# A nanobody against a HigB toxin, mutation by mutation

The starting design was a 117-residue nanobody modelled against a type II toxin-antitoxin system HigB family toxin from Cyanophyceae. All structures and binding outcomes here were computed predictions, not experimental measurements.

Target: MRIIKKSRIKEYWEKYPDAEASLITWTKFIENQTWNSPTELSASSIFRPDPVKNLVVFNIGGNKYRLITYIDYTNQIIFIRDFLTHAEYEKNKWKNDAWFNS

Starting nanobody: EVQLVESGGGLVQPGGSLRLSCVGSGRTESIYGRGWYRQAPGQEPEFLARIFSNGNIRYADSVKGRFTISRDLAKSTVYLQMDYLKPEDTAVYYCNAFDLVTEEEAWGQGTQVTVSS

Backbone model:
Amino acid sequence: MRIIKKSRIKEYWEKYPDAEASLITWTKFIENQTWNSPTELSASSIFRPDPVKNLVVFNIGGNKYRLITYIDYTNQIIFIRDFLTHAEYEKNKWKNDAWFNS
Amino acid sequence: EVQLVESGGGLVQPGGSLRLSCVGSGRTESIYGRGWYRQAPGQEPEFLARIFSNGNIRYADSVKGRFTISRDLAKSTVYLQMDYLKPEDTAVYYCNAFDLVTEEEAWGQGTQVTVSS
Repeated sequence: MRIIKKSRIKEYWEKYPDAEASLITWTKFIENQTWNSPTELSASSIFRPDPVKNLVVFNIGGNKYRLITYIDYTNQIIFIRDFLTHAEYEKNKWKNDAWFNS
Repeated sequence: EVQLVESGGGLVQPGGSLRLSCVGSGRTESIYGRGWYRQAPGQEPEFLARIFSNGNIRYADSVKGRFTISRDLAKSTVYLQMDYLKPEDTAVYYCNAFDLVTEEEAWGQGTQVTVSS
């Protein structure tokens, strides 16, 4: 899949240096994926992708971080929406995203 | 490359209706989705509605049931129908899109909507 705003990944590990290795691995993993549906995506065990309505949440750095994304399966593109600590994710403020179907 | 131009703003009485238009020009095939935001003086921009390239639609809770987003693909135009307007709807209304080529958001210049008796 093509990652839109891939440069944000570097910004995230500059802010959270312990996420660097996991974000680099995630980036390479995503670029080699050709998921055609949420069902195919959910079968993946790595990064534990979790479809939440029309967004997809990945675990980064084990349970420390959440990468919030939007996936267009038809066009094979993934948009970077936000990067959160586990604590920030639990506050649910990321659900105010204009791309989230509330 | 991509340019967005809003129109249809103006002065309207409470309870009235307006339809805003957002015309895209330039390399419009690179646009992913189109959305509407508004900003009142001294406030942060507020998301209102978005139509994605696959036709899916999102509304902010504050405008559900009163505002309707639609599009005309042939004219590269997105509309915002606003019904039952209230004085608190007074703001500058902006059209927004994501440009897949530049990987940046594109914004229009805005159109003023004023709801007042």

Numbering runs sequentially along each chain, not by an antibody scheme. The nanobody's CDR1 set Tyr32 against the target's strand residues Tyr70, Asp72, Ile77 and Phe79. Framework Phe47 and CDR2 residues Arg50, Phe52 and Arg58 met the target's C-terminal tail, from Ala98 to Asn101. In CDR3, Phe98, Leu100 and Glu103 lay along the target's N-terminal segment, from Arg2 to Lys5.

Every mutation was in the nanobody. Each mutant was made from, and compared with, the best design so far, called the template.

## The target's strands and N-terminal edge

The first mutant was p.Tyr32Pro/p.Glu103Tyr. Tyr32 had hydrogen-bonded to target Tyr70 and Asp72, while Glu103 formed a salt bridge with target Arg2. The pair ranked lower, and no reliable binding arrangement emerged. Losing either the ring or the charge could have been responsible.

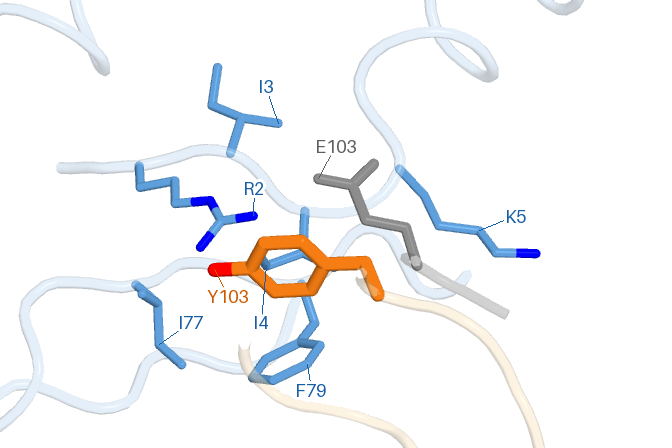
The p.Glu103Tyr mutation, laid onto the earlier design's pose near target Arg2, Ile4 and Lys5, with the old side chain gray, the new one orange and target residues blue. Here and below, any dashes link polar atoms that lie close in one sampled model; the discussion ignores those that don't recur across predictions.

In p.Phe52Thr/p.Glu103Gln, that salt-bridging glutamate changed along with Phe52, which had rested against target Tyr70 and Trp99. The calculation disfavored this mutant and left its placement uncertain. Threonine offers less nonpolar surface and glutamine has no charge, but their effects could not be separated.

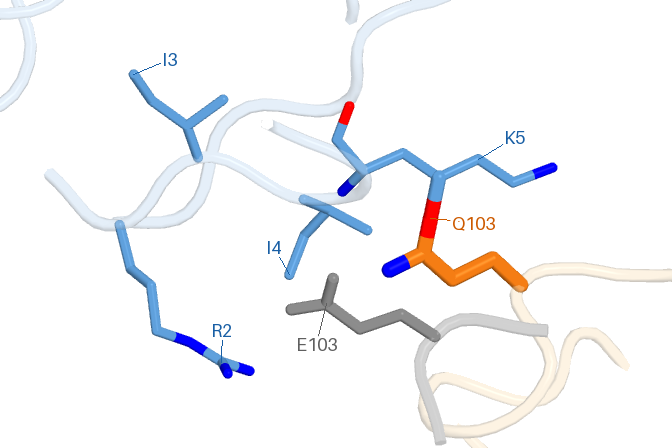
The p.Glu103Gln mutation beside target Arg2, Ile3, Ile4 and Lys5.

Next, p.Tyr32Trp/p.Arg50Leu replaced the tyrosine on the target's strands and an arginine lying against target Trp99. It was predicted to strengthen binding and became the template. Trp32 touched target Tyr70, Ile77, Phe79 and Trp99 and kept the hydrogen bond to Asp72, though not to Tyr70. Leu50 still met Trp99, while CDR3 lost some contact with target Ile4 and Lys5. A broader ring and an uncharged neighbor may both have suited this largely hydrophobic patch.

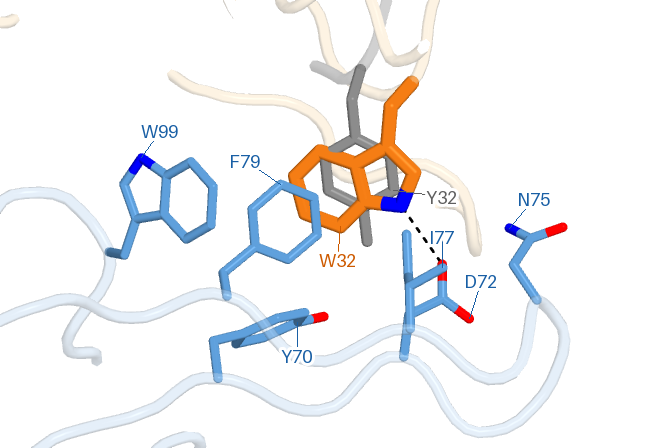
The p.Tyr32Trp mutation among target Tyr70, Asp72, Ile77, Phe79 and Trp99.

With p.Phe52Tyr, a hydroxyl was added to the ring touching target Tyr70 and Trp99. This mutant ranked far lower and could not be placed confidently. Perhaps the site had neither room nor a partner for the hydroxyl.

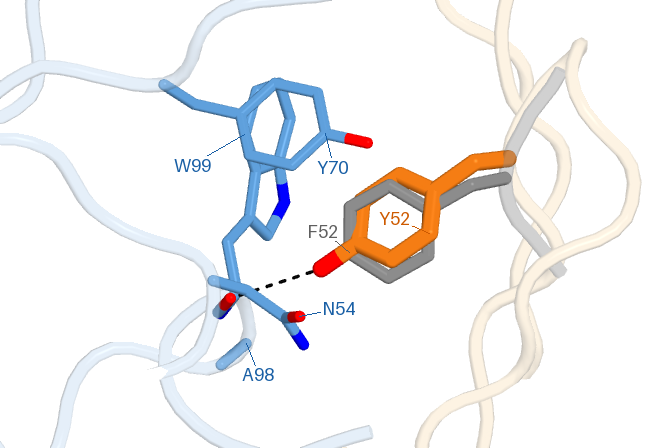
The p.Phe52Tyr mutation near target Asn54, Tyr70, Ala98 and Trp99.

## Around the target's Trp99

The mutation p.Glu105Trp altered a CDR3 residue with no consistent target contact. The calculation favored it, and it was carried forward. Trp105 reached target Trp99, and the nanobody's Glu103 settled against target Arg2, although Leu100 lost contact with target Ile77. Added aromatic surface was a plausible reason for the gain.

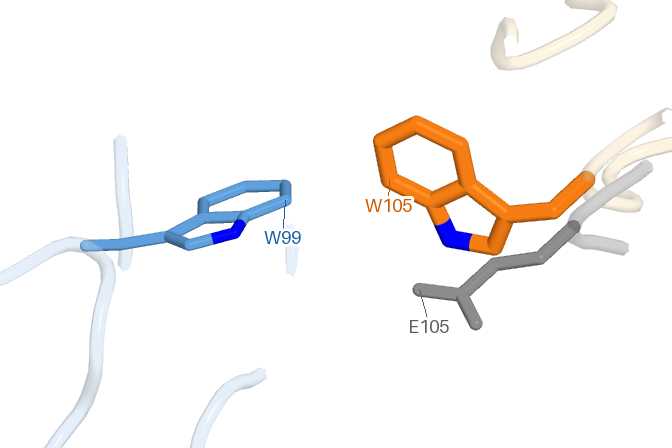
The p.Glu105Trp mutation with target Trp99.

Leu50, another neighbor of target Trp99, was changed by p.Leu50Tyr. The mutant ranked lower. Tyrosine still touched Trp99, so the contacts offered no explanation.

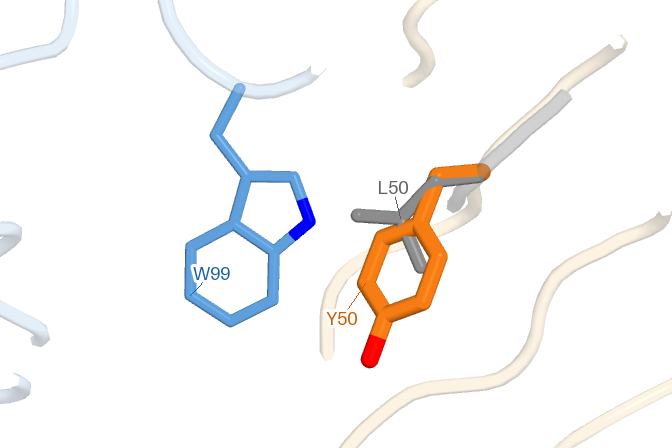
The p.Leu50Tyr mutation beside target Trp99.

The reversion p.Trp32Tyr removed the indole spanning the target's strands and Trp99. Predicted binding weakened greatly. Tyr32 kept target Asp72, Ile77 and Phe79 but no longer reached Tyr70 or Trp99, and Glu103 lay less closely against target Arg2. This isolated the value of Trp32 in this template, probably because the larger ring covered the whole patch.

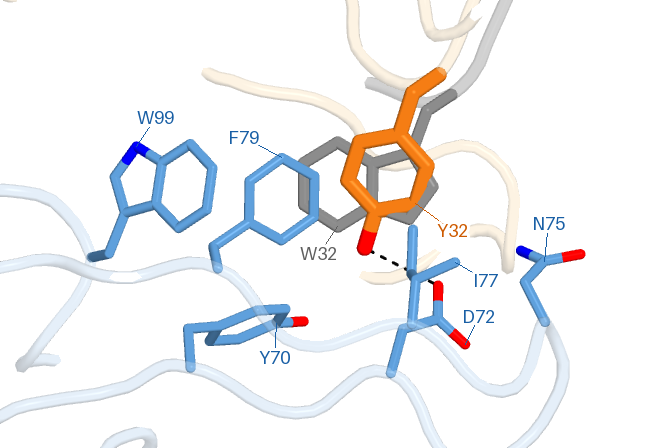
The p.Trp32Tyr mutation among target Tyr70, Asp72, Ile77, Phe79 and Trp99.

In p.Phe52Leu, an aliphatic side chain replaced the ring against target Tyr70 and Trp99. It was disfavored by the calculation. Leu52 only grazed Tyr70 and lost Trp99, and a new hydrogen bond from the nanobody's Arg58 to target Tyr70 did not compensate. Hydrophobicity alone was apparently insufficient without the ring's size and shape.

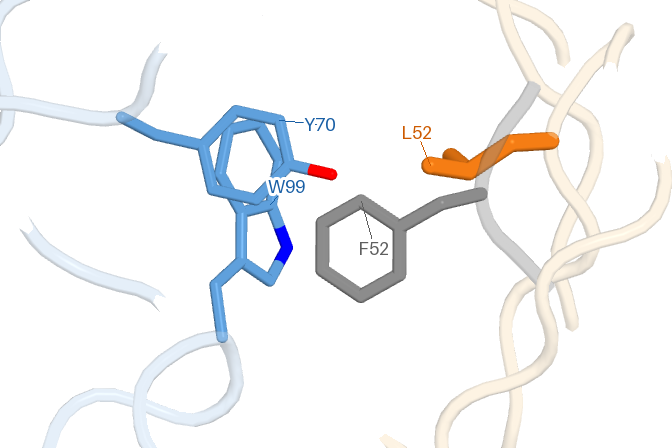
The p.Phe52Leu mutation near target Tyr70 and Trp99.

The mutant p.Leu50Tyr/p.Thr102Glu changed the leucine beside target Trp99 and a CDR3 threonine with no steady partner. It ranked below the template. Tyr50 met Trp99 and Glu102 found no lasting contact, so the added charge did not rescue the tyrosine mutation.

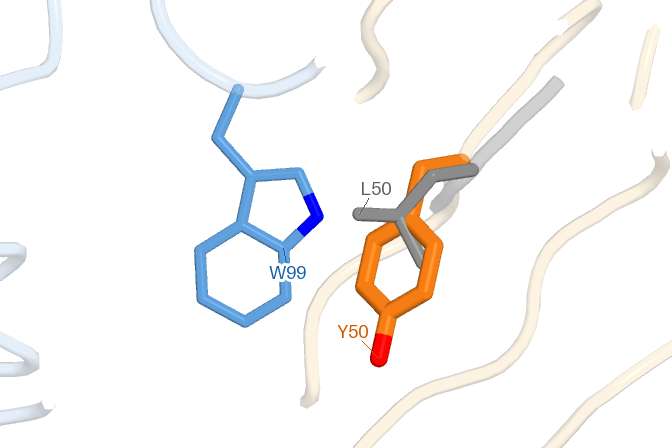
The p.Leu50Tyr mutation of this pair, with target Trp99.

## CDR3 and the aromatic patch

The mutation p.Leu100Gly stripped the side chain from a CDR3 residue whose backbone hydrogen-bonded to target Arg2. It was predicted to weaken binding sharply, and no dependable complex formed in the model. Glycine can make the same backbone bond, so greater loop flexibility or lost nonpolar bulk was a likelier cause.

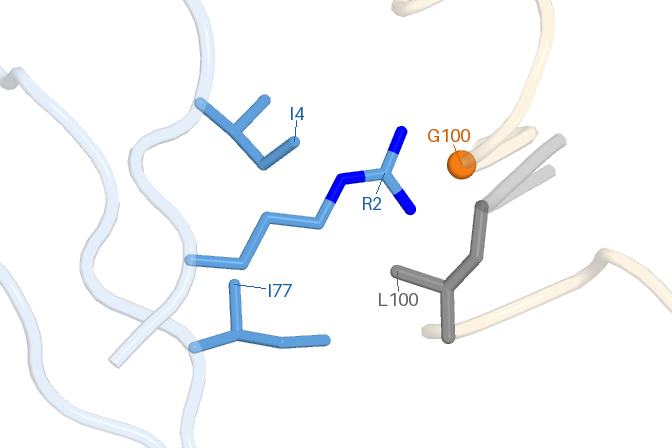
The p.Leu100Gly mutation near target Arg2, Ile4 and Ile77.

Both tryptophans touching target Trp99 were exchanged in p.Trp32Tyr/p.Trp105Phe. The calculation strongly disfavored the pair and gave no trustworthy placement. Since Tyr32 had been costly alone, this said little about Phe105.

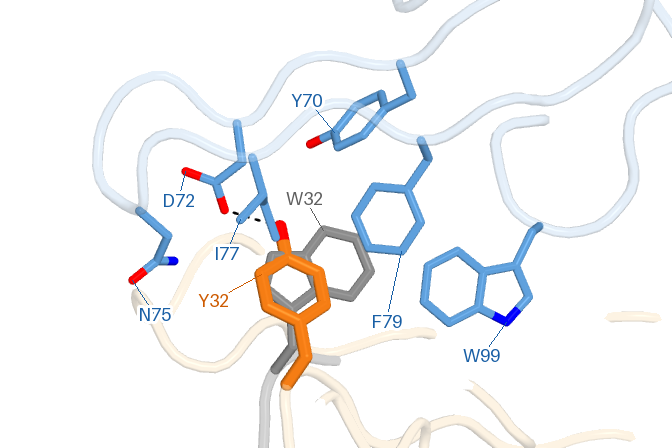
The p.Trp32Tyr mutation of this pair, near target Tyr70, Asp72, Phe79 and Trp99.

In p.Trp32Tyr/p.Val101Leu, the indole on the target's strands changed along with a CDR3 valine lacking steady contacts. This mutant ranked much lower, with its position unresolved. The reversion might have sufficed, leaving Leu101's own effect unknown.

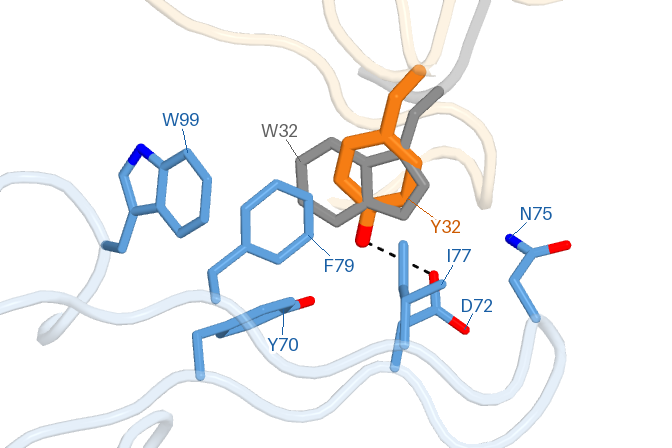
The p.Trp32Tyr mutation facing target Tyr70, Asp72, Ile77 and Phe79.

The mutation p.Leu50Asp put a short acidic side chain where leucine had touched target Trp99. Binding was predicted to weaken. Asp50 held no stable contact, and Glu103 lost some contact with target Arg2. A carboxylate was probably a poor match for the indole's nonpolar surface.

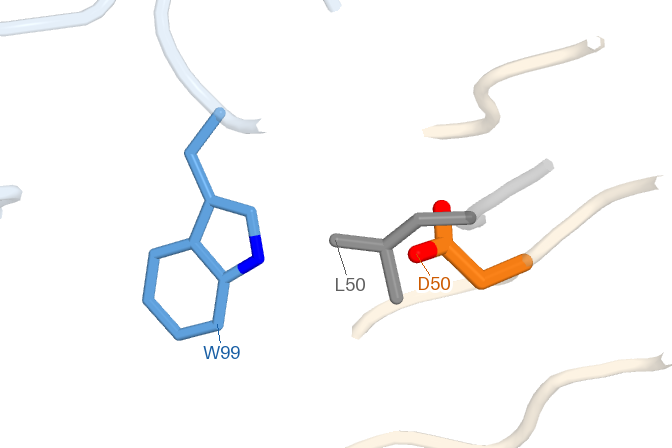
The p.Leu50Asp mutation with target Trp99.

Then p.Leu50Phe/p.Leu100Phe enlarged the leucines next to target Trp99 and Arg2, respectively. It ranked far below the template, with no convincing bound arrangement. Crowding was possible at either site.

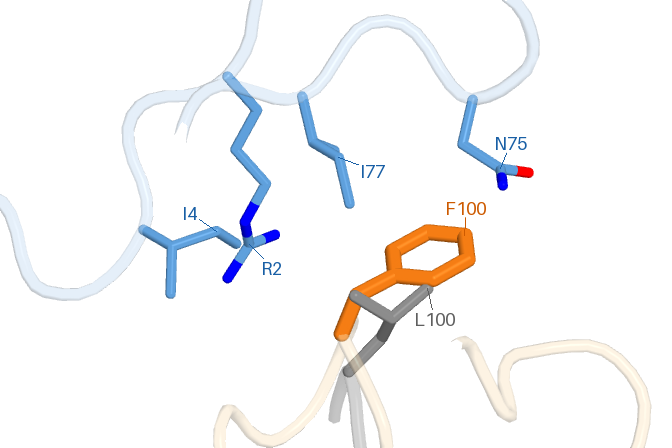
The p.Leu100Phe mutation near target Arg2, Ile4, Asn75 and Ile77.

## CDR2 and the target's C-terminal tail

The mutant p.Leu50Ile/p.Phe52Trp reshaped two residues touching target Trp99, the second also touching Tyr70. It was heavily disfavored by the calculation, and its docking was uncertain. Tryptophan may have been too large at position 52, though isoleucine could have contributed.

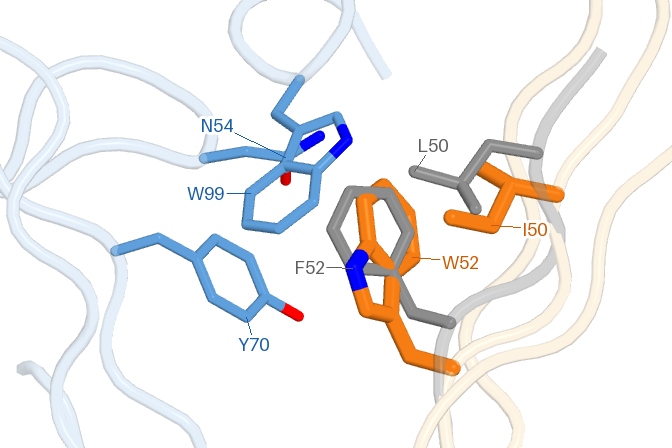
The p.Leu50Ile and p.Phe52Trp mutations near target Asn54, Tyr70 and Trp99.

The mutation p.Arg58Thr shortened a residue that, in this template, touched target Asn101 and hydrogen-bonded to the backbone of target Ala98 and Phe100. It was predicted to strengthen binding greatly and became the template. Thr58 hydrogen-bonded to the target backbone at Ala98 and Asn101 and nestled against Ala98 and Ser102. The nanobody's Phe52 also gained contact with Ser102. The compact side chain probably let the tail lie closer while still offering it a polar partner.

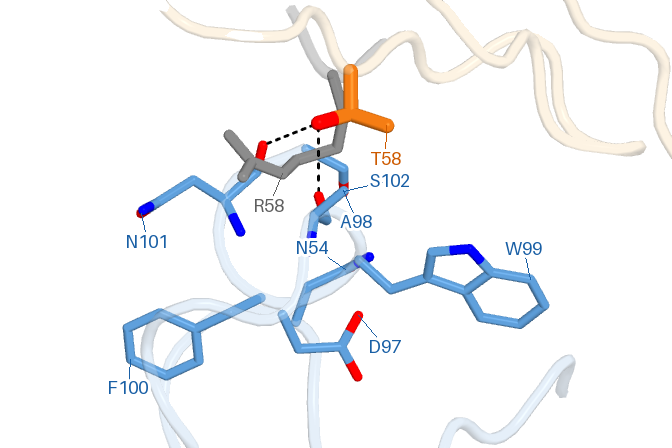
The p.Arg58Thr mutation beside target Ala98, Trp99, Phe100, Asn101 and Ser102.

On this template, p.Leu50Ile moved the branch point of the side chain touching target Trp99. The mutant ranked lower. Ile50 kept that contact, but Phe52 lost target Ser102, and Thr58 gave up its hydrogen bond and close fit to target Ala98 while gaining contact with Asn101. The altered shape seemed to shift the tail.

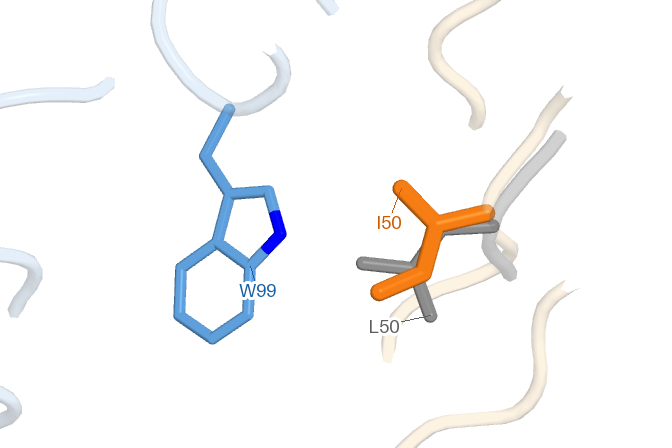
The p.Leu50Ile mutation next to target Trp99.

The mutation p.Leu50Tyr again replaced the leucine against target Trp99, now with Thr58 present. The calculation disfavored it. Tyr50 touched Trp99, but Phe52 and Thr58 both lost their fit against target Ser102, and Thr58 its fit against Ala98. The bulkier ring may have held the tail away.

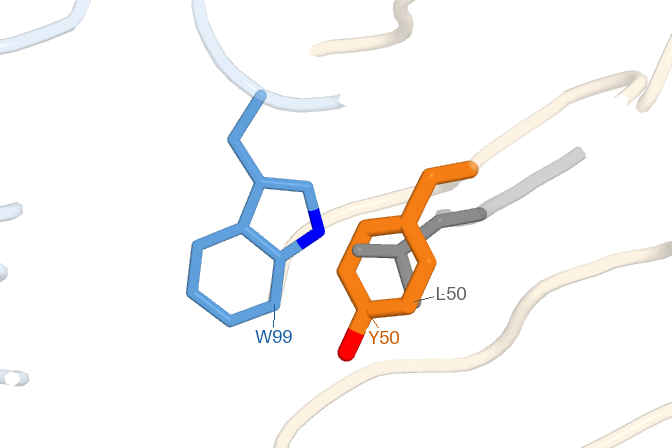
The p.Leu50Tyr mutation in the Thr58 template, with target Trp99.

## The complete interface

The best design was p.Tyr32Trp/p.Arg50Leu/p.Arg58Thr/p.Glu105Trp. It ranked far higher than the start and had a confidently predicted interface.

Final nanobody: EVQLVESGGGLVQPGGSLRLSCVGSGRTESIWGRGWYRQAPGQEPEFLALIFSNGNITYADSVKGRFTISRDLAKSTVYLQMDYLKPEDTAVYYCNAFDLVTEEWAWGQGTQVTVSS

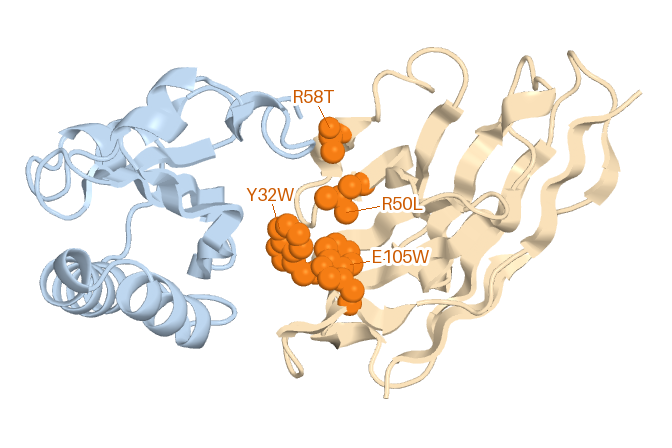
The whole final complex, with the target pale blue, the nanobody pale orange and side chains that differ from the start as orange spheres.

Against this target, the predictions favored close coverage of the hydrophobic patch around Tyr70, Ile77, Phe79 and Trp99. Nanobody position 32 called for tryptophan, which spanned that patch and hydrogen-bonded to target Asp72. Position 52 did best with phenylalanine and position 50 with leucine, although leucine was never compared with the original arginine in isolation. Tryptophan was favored over glutamate at 105, but its contact with target Trp99 was not evident in the final model.

Along the target's tail, the predictions favored a small, polar threonine at 58 that could hydrogen-bond to the backbone. At the basic N-terminal edge, they supported keeping Leu100. The nanobody's Glu103 and Glu104 formed salt bridges there with target Arg2 and Lys5, respectively, though neither was tested alone. The untested Phe47, Ser53 and Phe98 completed the interface at target Ala98, Asn75 and the Ile4/Phe79 surface, in that order.

The changes to avoid, by these calculations, were shrinking Trp32, swapping Phe52 for tyrosine or leucine, placing tyrosine, isoleucine or aspartate at 50, and reducing Leu100 to glycine.